# Substitutions in a minibinder against HupF

The target is the hydrogenase assembly protein HupF from Pseudomonadota.

Target sequence: MCLAHPMKVLSLEGPSSAICDHAGKAQRVDIAFIDELAPGDWVTVHLGIAREKVSEADARQITDALSALDMVRRGETDIDHLFADLVDREPPRPPVSGPRDES

Starting binder sequence: SERRKIRRILRRLRRRVRRLRRRGGDEEELDYIEDIIDELFERVDSVDAEEIRKMLEVIILLAIMLIYIEKGASAEQLQIYREEIERILQ

Predicted starting complex, target first:
């Protein structure tokens, strides 16, 4: 897979290595580029290297988006539910969206 | 129709790009995303069903990139997604 995937840190093995959970499977991940990482944190991982620390909420959104991508690639034709959360059609609190609303 | 839904999604993504730009998001990355959004708007009325699937893939990748841009991700991190988008669009 050429894309980065969110993974949860399970344990640290030192300053440059962690064991992370990806879809229920433990993987060793290079964390040399991430500061202040702890078990329970989330990181995005590309080719075995942690690239960025992300919130759990963002990790969930990215994971859902990647699952949607896999479904579209397999020929999924019902697109409405795939995009409900991704495009943030009706947020709980308003983002700064400017004065013009699209409809 | 699928095309109307795609246009609606693209308008909402464009609004999110504008919001991030006002909050100081990376101008170069946001310009790239906006260029892709514009390209998809130009194509949406003239593409077949296979191309619609490709547009959906690109839209999902753009949404992921916007999450990263909000967090200040590096150009190298975003390049991962640019490369996949370019592969899909040729």
């Amino acid at each position: 897979m050429c894309l980065a995937h969110p993974m949860k840190v399970l344990s640290l093995e030192g300053p440059s290595s962690a064991i992370c959970d990806h879809a229920g499977k433990a993987q060793r991940v290079d964390i040399a580029f991430i500061d202040e990482l702890a078990p329970g944190d989330w990181v995005t991982v590309h080719l075995g290297i942690a690239r960025e620390k992300v919130s759990e909420a963002d990790a969930r959104q990215i994971t859902d988006a990647l699952s949607a991508l896999d479904m579209v690639r397999r020929g999924e034709t019902d697109i409405d539910h795939l995009f409900a959360d991704l495009v943030d059609r009706e947020p709980p609190r308003p983002p700064v969206s400017g004065p013009r609303d699209e409809s | 129709s699928e095309r109307r839904k795609i246009r609606r999604i693209l308008r909402r993504l464009r609004r999110r790009v504008r919001r991030l730009r006002r909050r100081g998001g990376d101008e170069e990355e946001l310009d790239y995303i906006e260029d892709i959004i514009d390209e998809l708007f130009e194509r949406v009325d003239s593409v077949d069903a296979e191309e619609i699937r490709k547009m959906l893939e690109v839209i999902i990748l753009l949404a992921i990139m916007l999450i990263y841009i909000e967090k200040g991700a590096s150009a190298e991190q975003l390049q991962i997604y640019r490369e996949e988008i370019e592969r899909i669009l040729q």

All structures and outcomes below are computed predictions, plausible but untested by experiment.

## Mutant 1: R19S and I60N

The starting binder is the first reference. Its Arg19, in helix 1, has no lasting target contact, while Ile60, in helix 3, nestles among target Ala65, Ala68, Leu69, Phe83 and Leu86.

The mutant ranks far lower. The binder shifts, Ser19 remains unengaged, and Asn60 retains only target Ala68 and Leu69. A polar amide in a hydrophobic pocket is the likely cause, although neither substitution is tested alone.

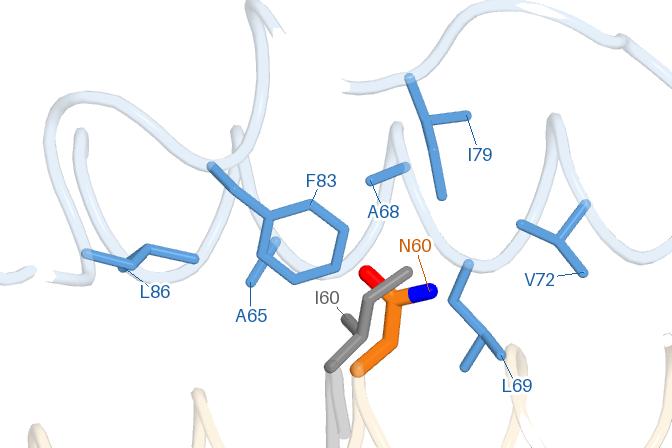
I60N, with the old side chain gray, the new one orange, and target residues including Ala68, Leu69 and Phe83 blue. The close-ups each come from a single predicted structure, whose polar contacts are dashed; some don't hold up in repeat predictions, and the text doesn't count them.

## Mutant 2: E57N and K71G

In binder helix 3, Glu57 lies against target Leu69 and forms a salt bridge with Arg73, while Lys71 pairs with target Asp58.

The mutant ranks level with the reference, which stands. Both bridges disappear, but binder Ile64 reaches target Ile62 and binder Glu70 pairs with target Arg89. These gains may compensate, or the original bridges may be worth little in water.

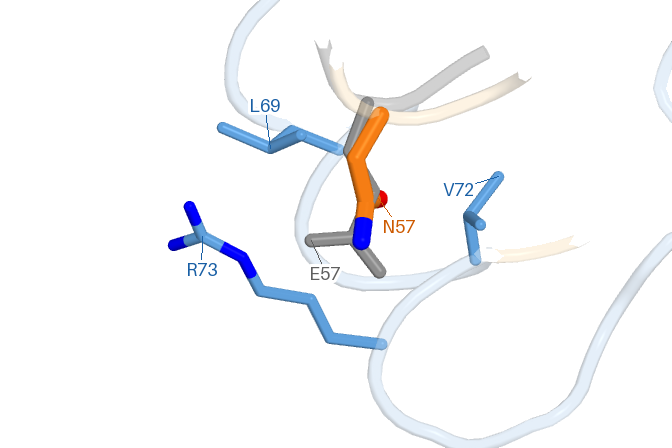
E57N beside target Leu69, Val72 and Arg73.

## Mutant 3: R22H and K71N

Binder Arg22, in helix 1, has no regular partner on the target, whereas Lys71 bridges to target Asp58.

By the score, little changes. His22 stays uninvolved, Asn71 hydrogen-bonds to Asp58, and binder Glu70 again finds target Arg89. A positive charge at position 71 appears dispensable.

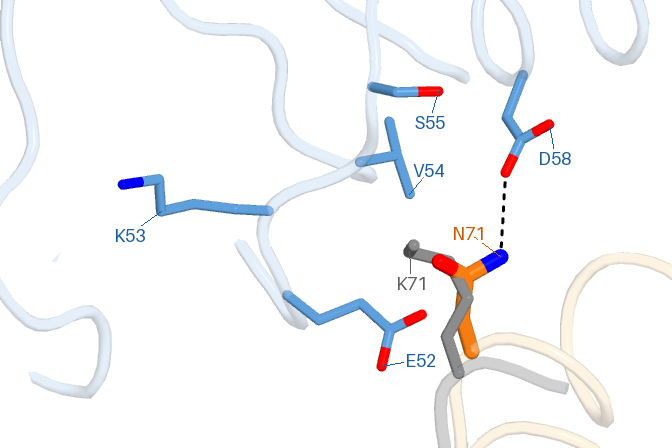
K71N near target Glu52, Val54 and Asp58.

## Mutant 4: E57Y and I60P

Binder Glu57 meets target Leu69 and Arg73, and one turn along, Ile60 fills the hydrophobic pocket.

This pair is far inferior by the score. Tyr57 touches target Leu69, Val72 and Arg73 without a salt bridge, and Pro60 loses target Ala68 and Leu86. Proline, which lacks the backbone hydrogen a helix uses, is the likelier culprit, though tyrosine may share the blame.

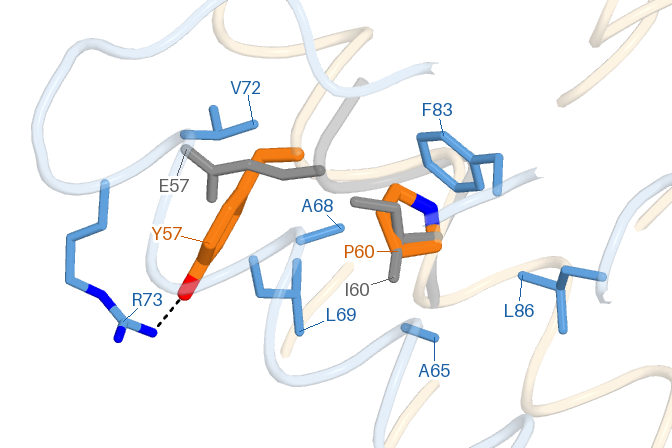
I60P and E57Y facing target Ala65, Leu69, Arg73 and Phe83.

## Mutant 5: L61Y

Binder Leu61, in helix 3, rests against target Leu3.

With tyrosine there, the design ranks far lower. Tyr61 keeps Leu3, adds target Leu69 and hydrogen-bonds to Arg73. However, binder Glu57, Ile64 and Gln77 give up contacts with target Arg73, Leu66 and Thr44, respectively. The ring probably demands too much room, disturbing the surrounding fit despite new contacts from helix 1.

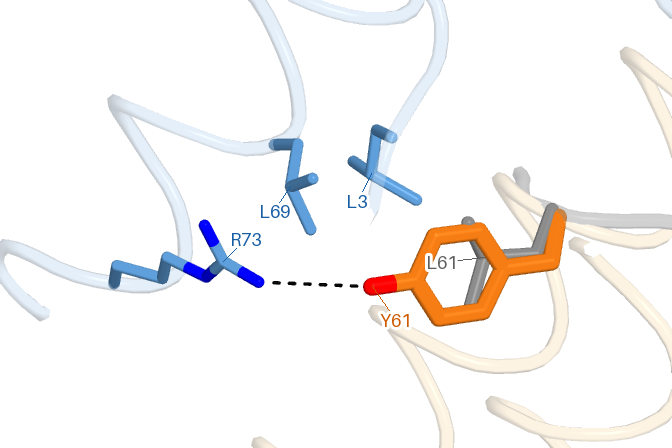
L61Y among target Leu3, Leu69 and Arg73.

## Mutant 6: Y68L

Further along binder helix 3, Tyr68 covers target Thr44 and Ile62.

The ranking hardly moves. Leu68 only grazes Ile62, but binder Ile64 now reaches that residue, possibly making up for the missing ring.

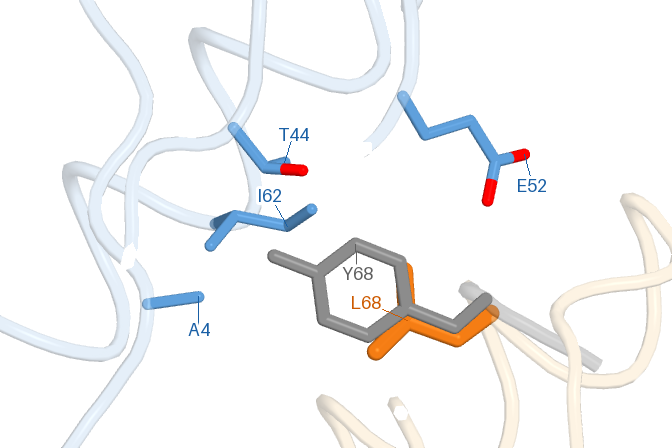
Y68L near target Thr44, Glu52 and Ile62.

## Mutant 7: I60L and E84V

Binder Ile60 occupies the pocket, while Glu84, in helix 4, touches target Leu3 and pairs with Arg73.

The mutant is inferior by the score. Leu60 loses target Ala65 and Leu86, and Val84 keeps Leu3 but cannot form the bridge. Leucine's different branching, the missing charge or both could be responsible.

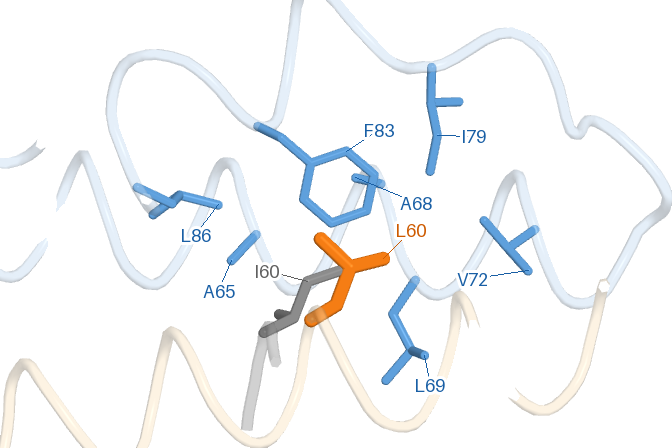
I60L among target Ala65, Ala68, Leu69, Phe83 and Leu86.

## Mutant 8: R12L

Arg12, in binder helix 1, lies along target Val87 and Asp88.

Leucine ranks about equally. It keeps Val87 and releases Asp88, suggesting that a nonpolar contact serves as well as arginine does here.

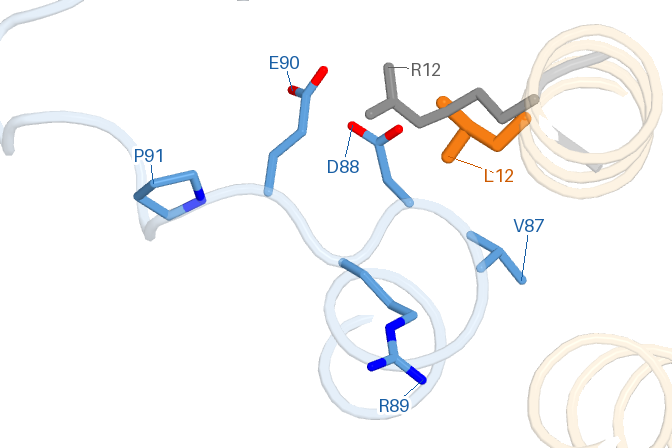
R12L beside target Val87, Asp88 and Arg89.

## Mutant 9: R53M and I88L

Binder Arg53, in helix 3, leans on target Val72, and Ile88, in helix 4, brushes target Arg73.

The result is neither superior nor inferior by the score. Met53 extends to target Gly75 and Thr77, while Leu88 has no lasting contact. Losses may offset the gains: binder Lys5 loses its bridge to target Asp80, and binder Leu56 leaves target Phe83.

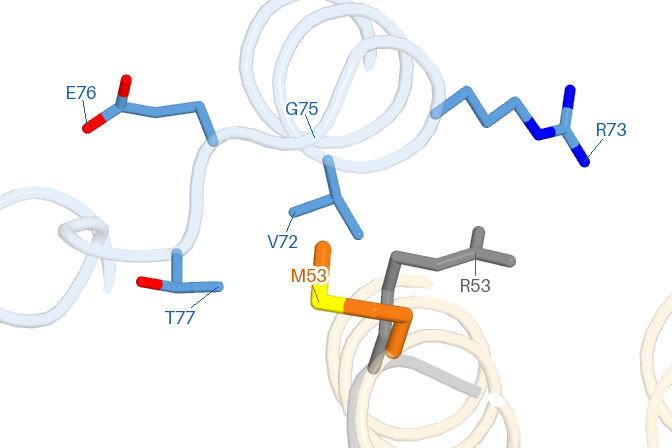
R53M near target Val72, Gly75 and Thr77.

## Mutant 10: L61I

Binder Leu61, which touches target Leu3, becomes its isomer.

The mutant ranks alongside the reference, still the starting design. Ile61 trades Leu3 for target Leu69. Set against the tyrosine result, this suggests that modest size matters more here than the exact partner.

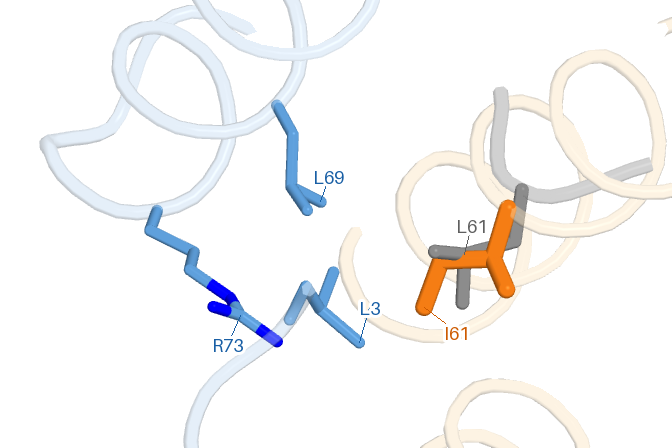
L61I with target Leu3, Leu69 and Arg73.

## Mutant 11: A63K

Ala63, in binder helix 3, makes only glancing contact with target Leu86.

The mutant ranks higher and becomes the reference. Lys63 lies against target Phe83, hydrogen-bonds to the backbone of Leu82 and forms a salt bridge with Asp85. Lysine probably suits this site because its hydrocarbon stem covers nonpolar surface while its charged tip reaches oxygen atoms beyond.

The binder also settles differently, which may contribute. Its Leu56 and Ile60 leave target Phe83, its Leu13 meets target Phe83 and Leu86, and its Arg8 pairs with target Asp80.

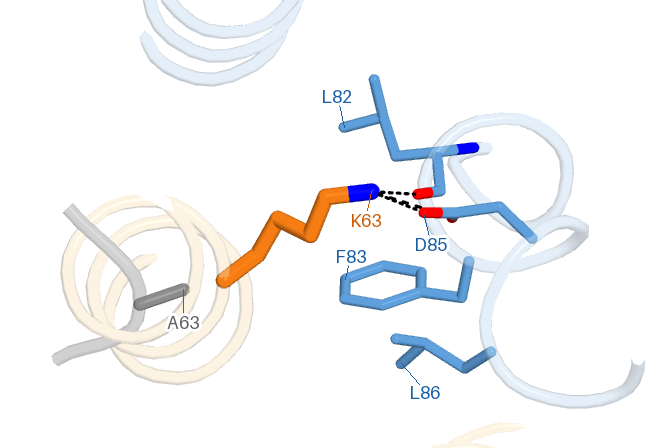
A63K beside target Leu82, Phe83, Asp85 and Leu86.

## Mutant 12: R19E and A73S

In the new reference, binder Arg19 skims target Asp88 and Arg89. Binder Ala73, in the loop after helix 3, just reaches target Glu52.

The pair is superior by the score, and both substitutions join A63K in the reference. Ser73 hydrogen-bonds to Glu52, while Glu19 has no persistent target contact. Binder Leu61 and Tyr81 gain packing against target Leu3 and Ala4, respectively. A hydroxyl facing a carboxylate is a plausible explanation, but the effects of the substitutions cannot be separated.

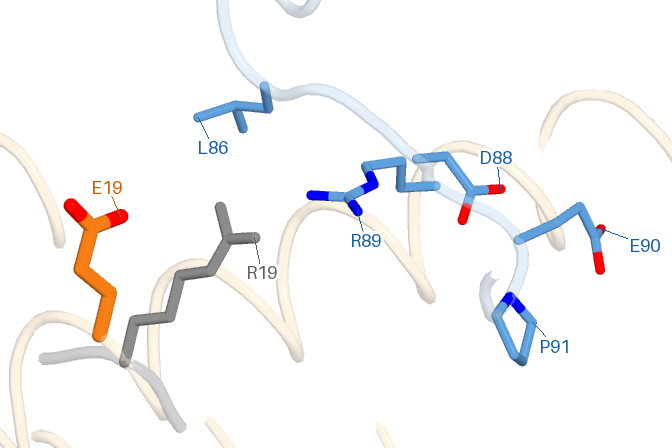
R19E with target Leu86, Asp88, Arg89 and Glu90.

## Mutant 13: R12Y

Binder Arg12 now rests on target Leu86 and Val87.

Tyrosine leaves the ranking essentially unchanged. It contacts target Phe83 and Leu86 and hydrogen-bonds to Asp85, which loses its bridge to binder Lys63. One polar interaction may simply replace another.

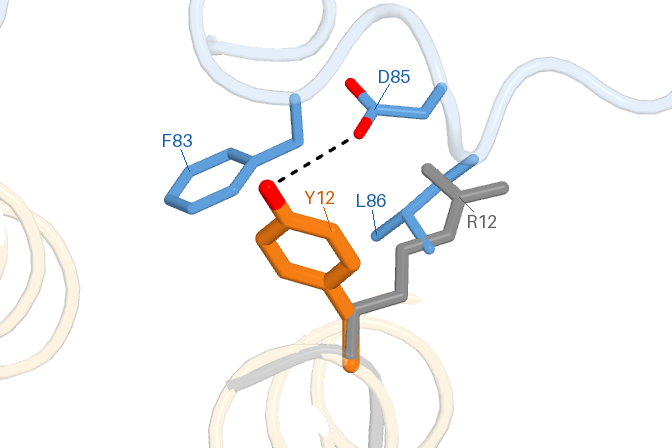
R12Y near target Phe83, Asp85 and Leu86, with the old binder superimposed on the new pose.

## Mutant 14: K71Q

In this reference, binder Lys71 pairs with target Glu52, hydrogen-bonds to the Lys53 backbone and touches Val54.

The mutant is comparable by the score, although Gln71 retains only Val54. As with glycine and asparagine earlier, the lysine's polar contacts seem expendable.

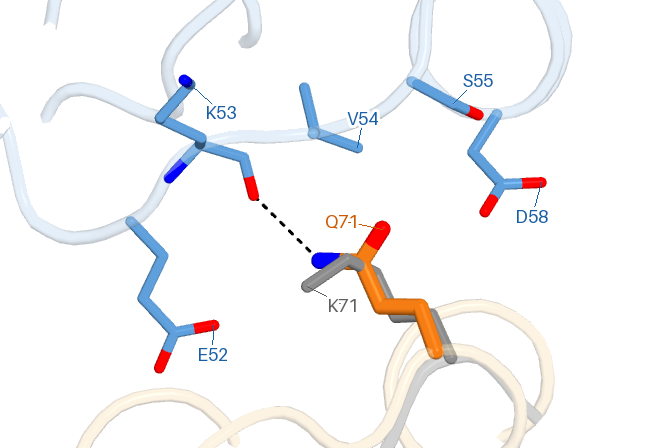
K71Q beside target Glu52, Lys53 and Val54.

## Mutant 15: R15K

Arg15, in binder helix 1, is only marginally in contact with target Val87.

No clear difference in rank emerges. Lys15 gains a salt bridge to target Asp88, while binder Leu61 loses target Leu3. The bridge may be worth little, or the changes may cancel.

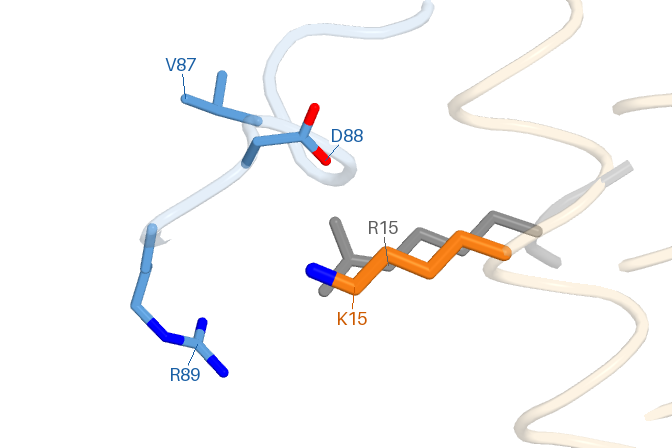
R15K near target Val87, Asp88 and Arg89.

## Mutant 16: Q77N

Gln77, in binder helix 4, hydrogen-bonds to target Thr44 and lies against Glu52.

The shorter amide ranks much the same. Asn77 bonds to target Arg51 and Glu52, while binder Ser74 loses its hydrogen bonds to Glu52. The polar network apparently rearranges without net benefit.

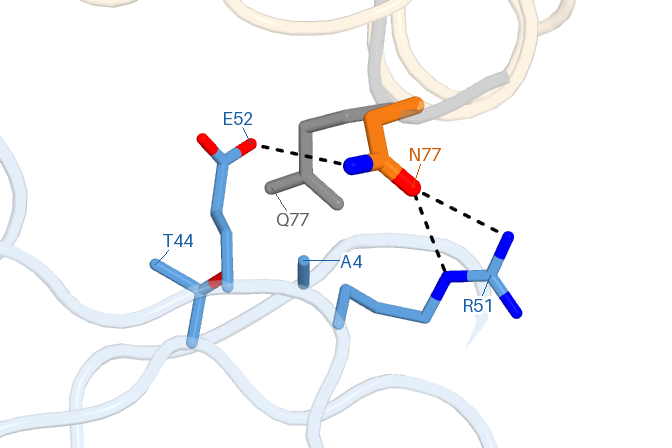
Q77N among target Thr44, Arg51 and Glu52.

## Mutant 17: I9P

Ile9, in binder helix 1, sits against target Phe83.

The score does not clearly separate mutant from reference. Pro9 keeps Phe83 and adds target Ile79. Its ring may preserve enough nonpolar contact, though the contacts do not explain why a helix-straining residue is tolerated.

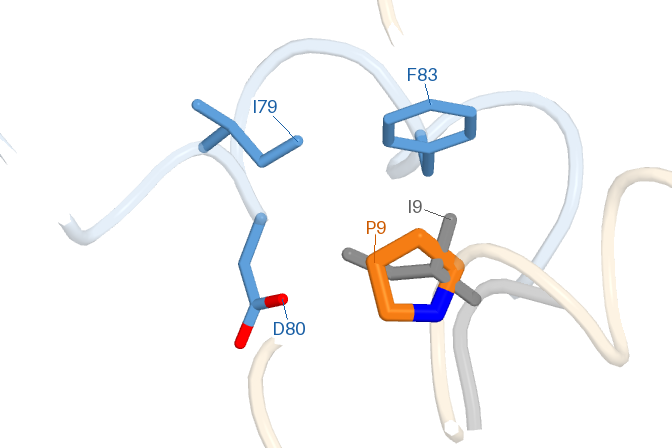
I9P beside target Ile79, Asp80 and Phe83.

## Mutant 18: R16L

Arg16, also in binder helix 1, lies across target Leu86.

The mutant ranks on a par with the reference. Leu16 scarcely reaches Leu86, while binder Ile9 gains target Ile79 and binder Ile64 loses target Ile62. The arginine's contact is probably minor.

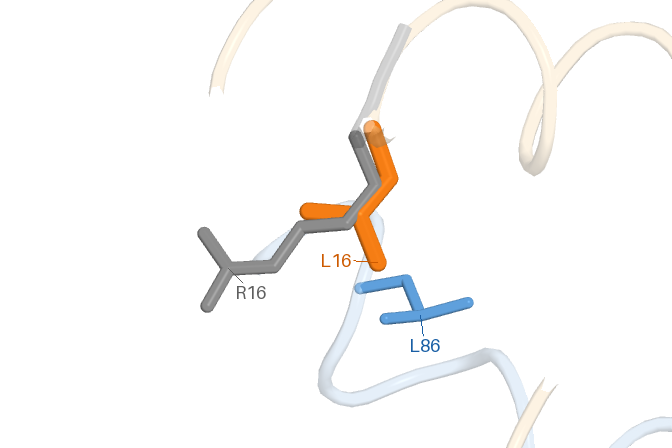
R16L next to target Leu86.

## The resulting design

The best design is mutant 12, carrying R19E, A63K and A73S. It ranks far higher than the start, and its interface is predicted with confidence.

Final binder sequence: SERRKIRRILRRLRRRVRELRRRGGDEEELDYIEDIIDELFERVDSVDAEEIRKMLEVIILLKIMLIYIEKGSSAEQLQIYREEIERILQ

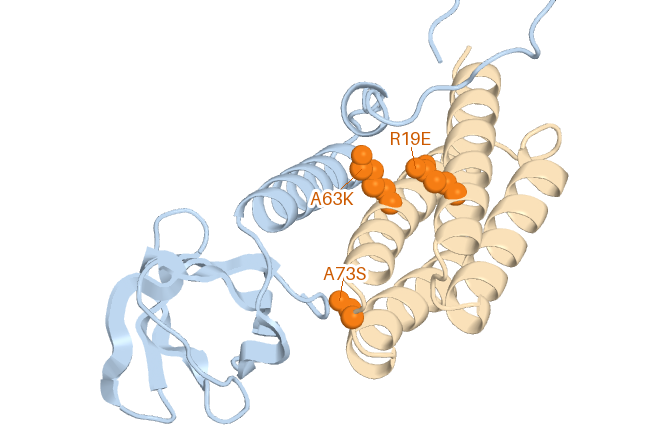
The final complex, with the target pale blue, the binder pale orange, and the side chains changed by R19E, A63K and A73S as orange spheres.

## What HupF wants from a binder

The predictions favor an aliphatic face on binder helix 3. Ile60 fits among target Ala65, Ala68, Leu69, Ile79 and Leu82, Ile64 and Ile67 continue along the target helix, and position 61 accepts leucine or isoleucine. Binder helix 4 covers target Leu3 with Ile80, Tyr81 and Glu84, while helix 1 helps cover target Phe83.

Beside this core, they favor lysine at binder position 63, reaching target Leu82, Phe83 and Asp85; it is the only substitution shown to help alone. Binder Ser73, facing target Glu52, is favored together with Glu19. Binder positions 9, 12, 15, 16, 68, 71 and 77 tolerate the replacements tried, and an extra polar contact there need not improve the ranking.

The predictions argue most directly against a bulky ring at binder position 61. On the less certain evidence of paired substitutions, they also favor keeping Ile60 and Glu84, and especially avoiding a polar residue or proline at position 60.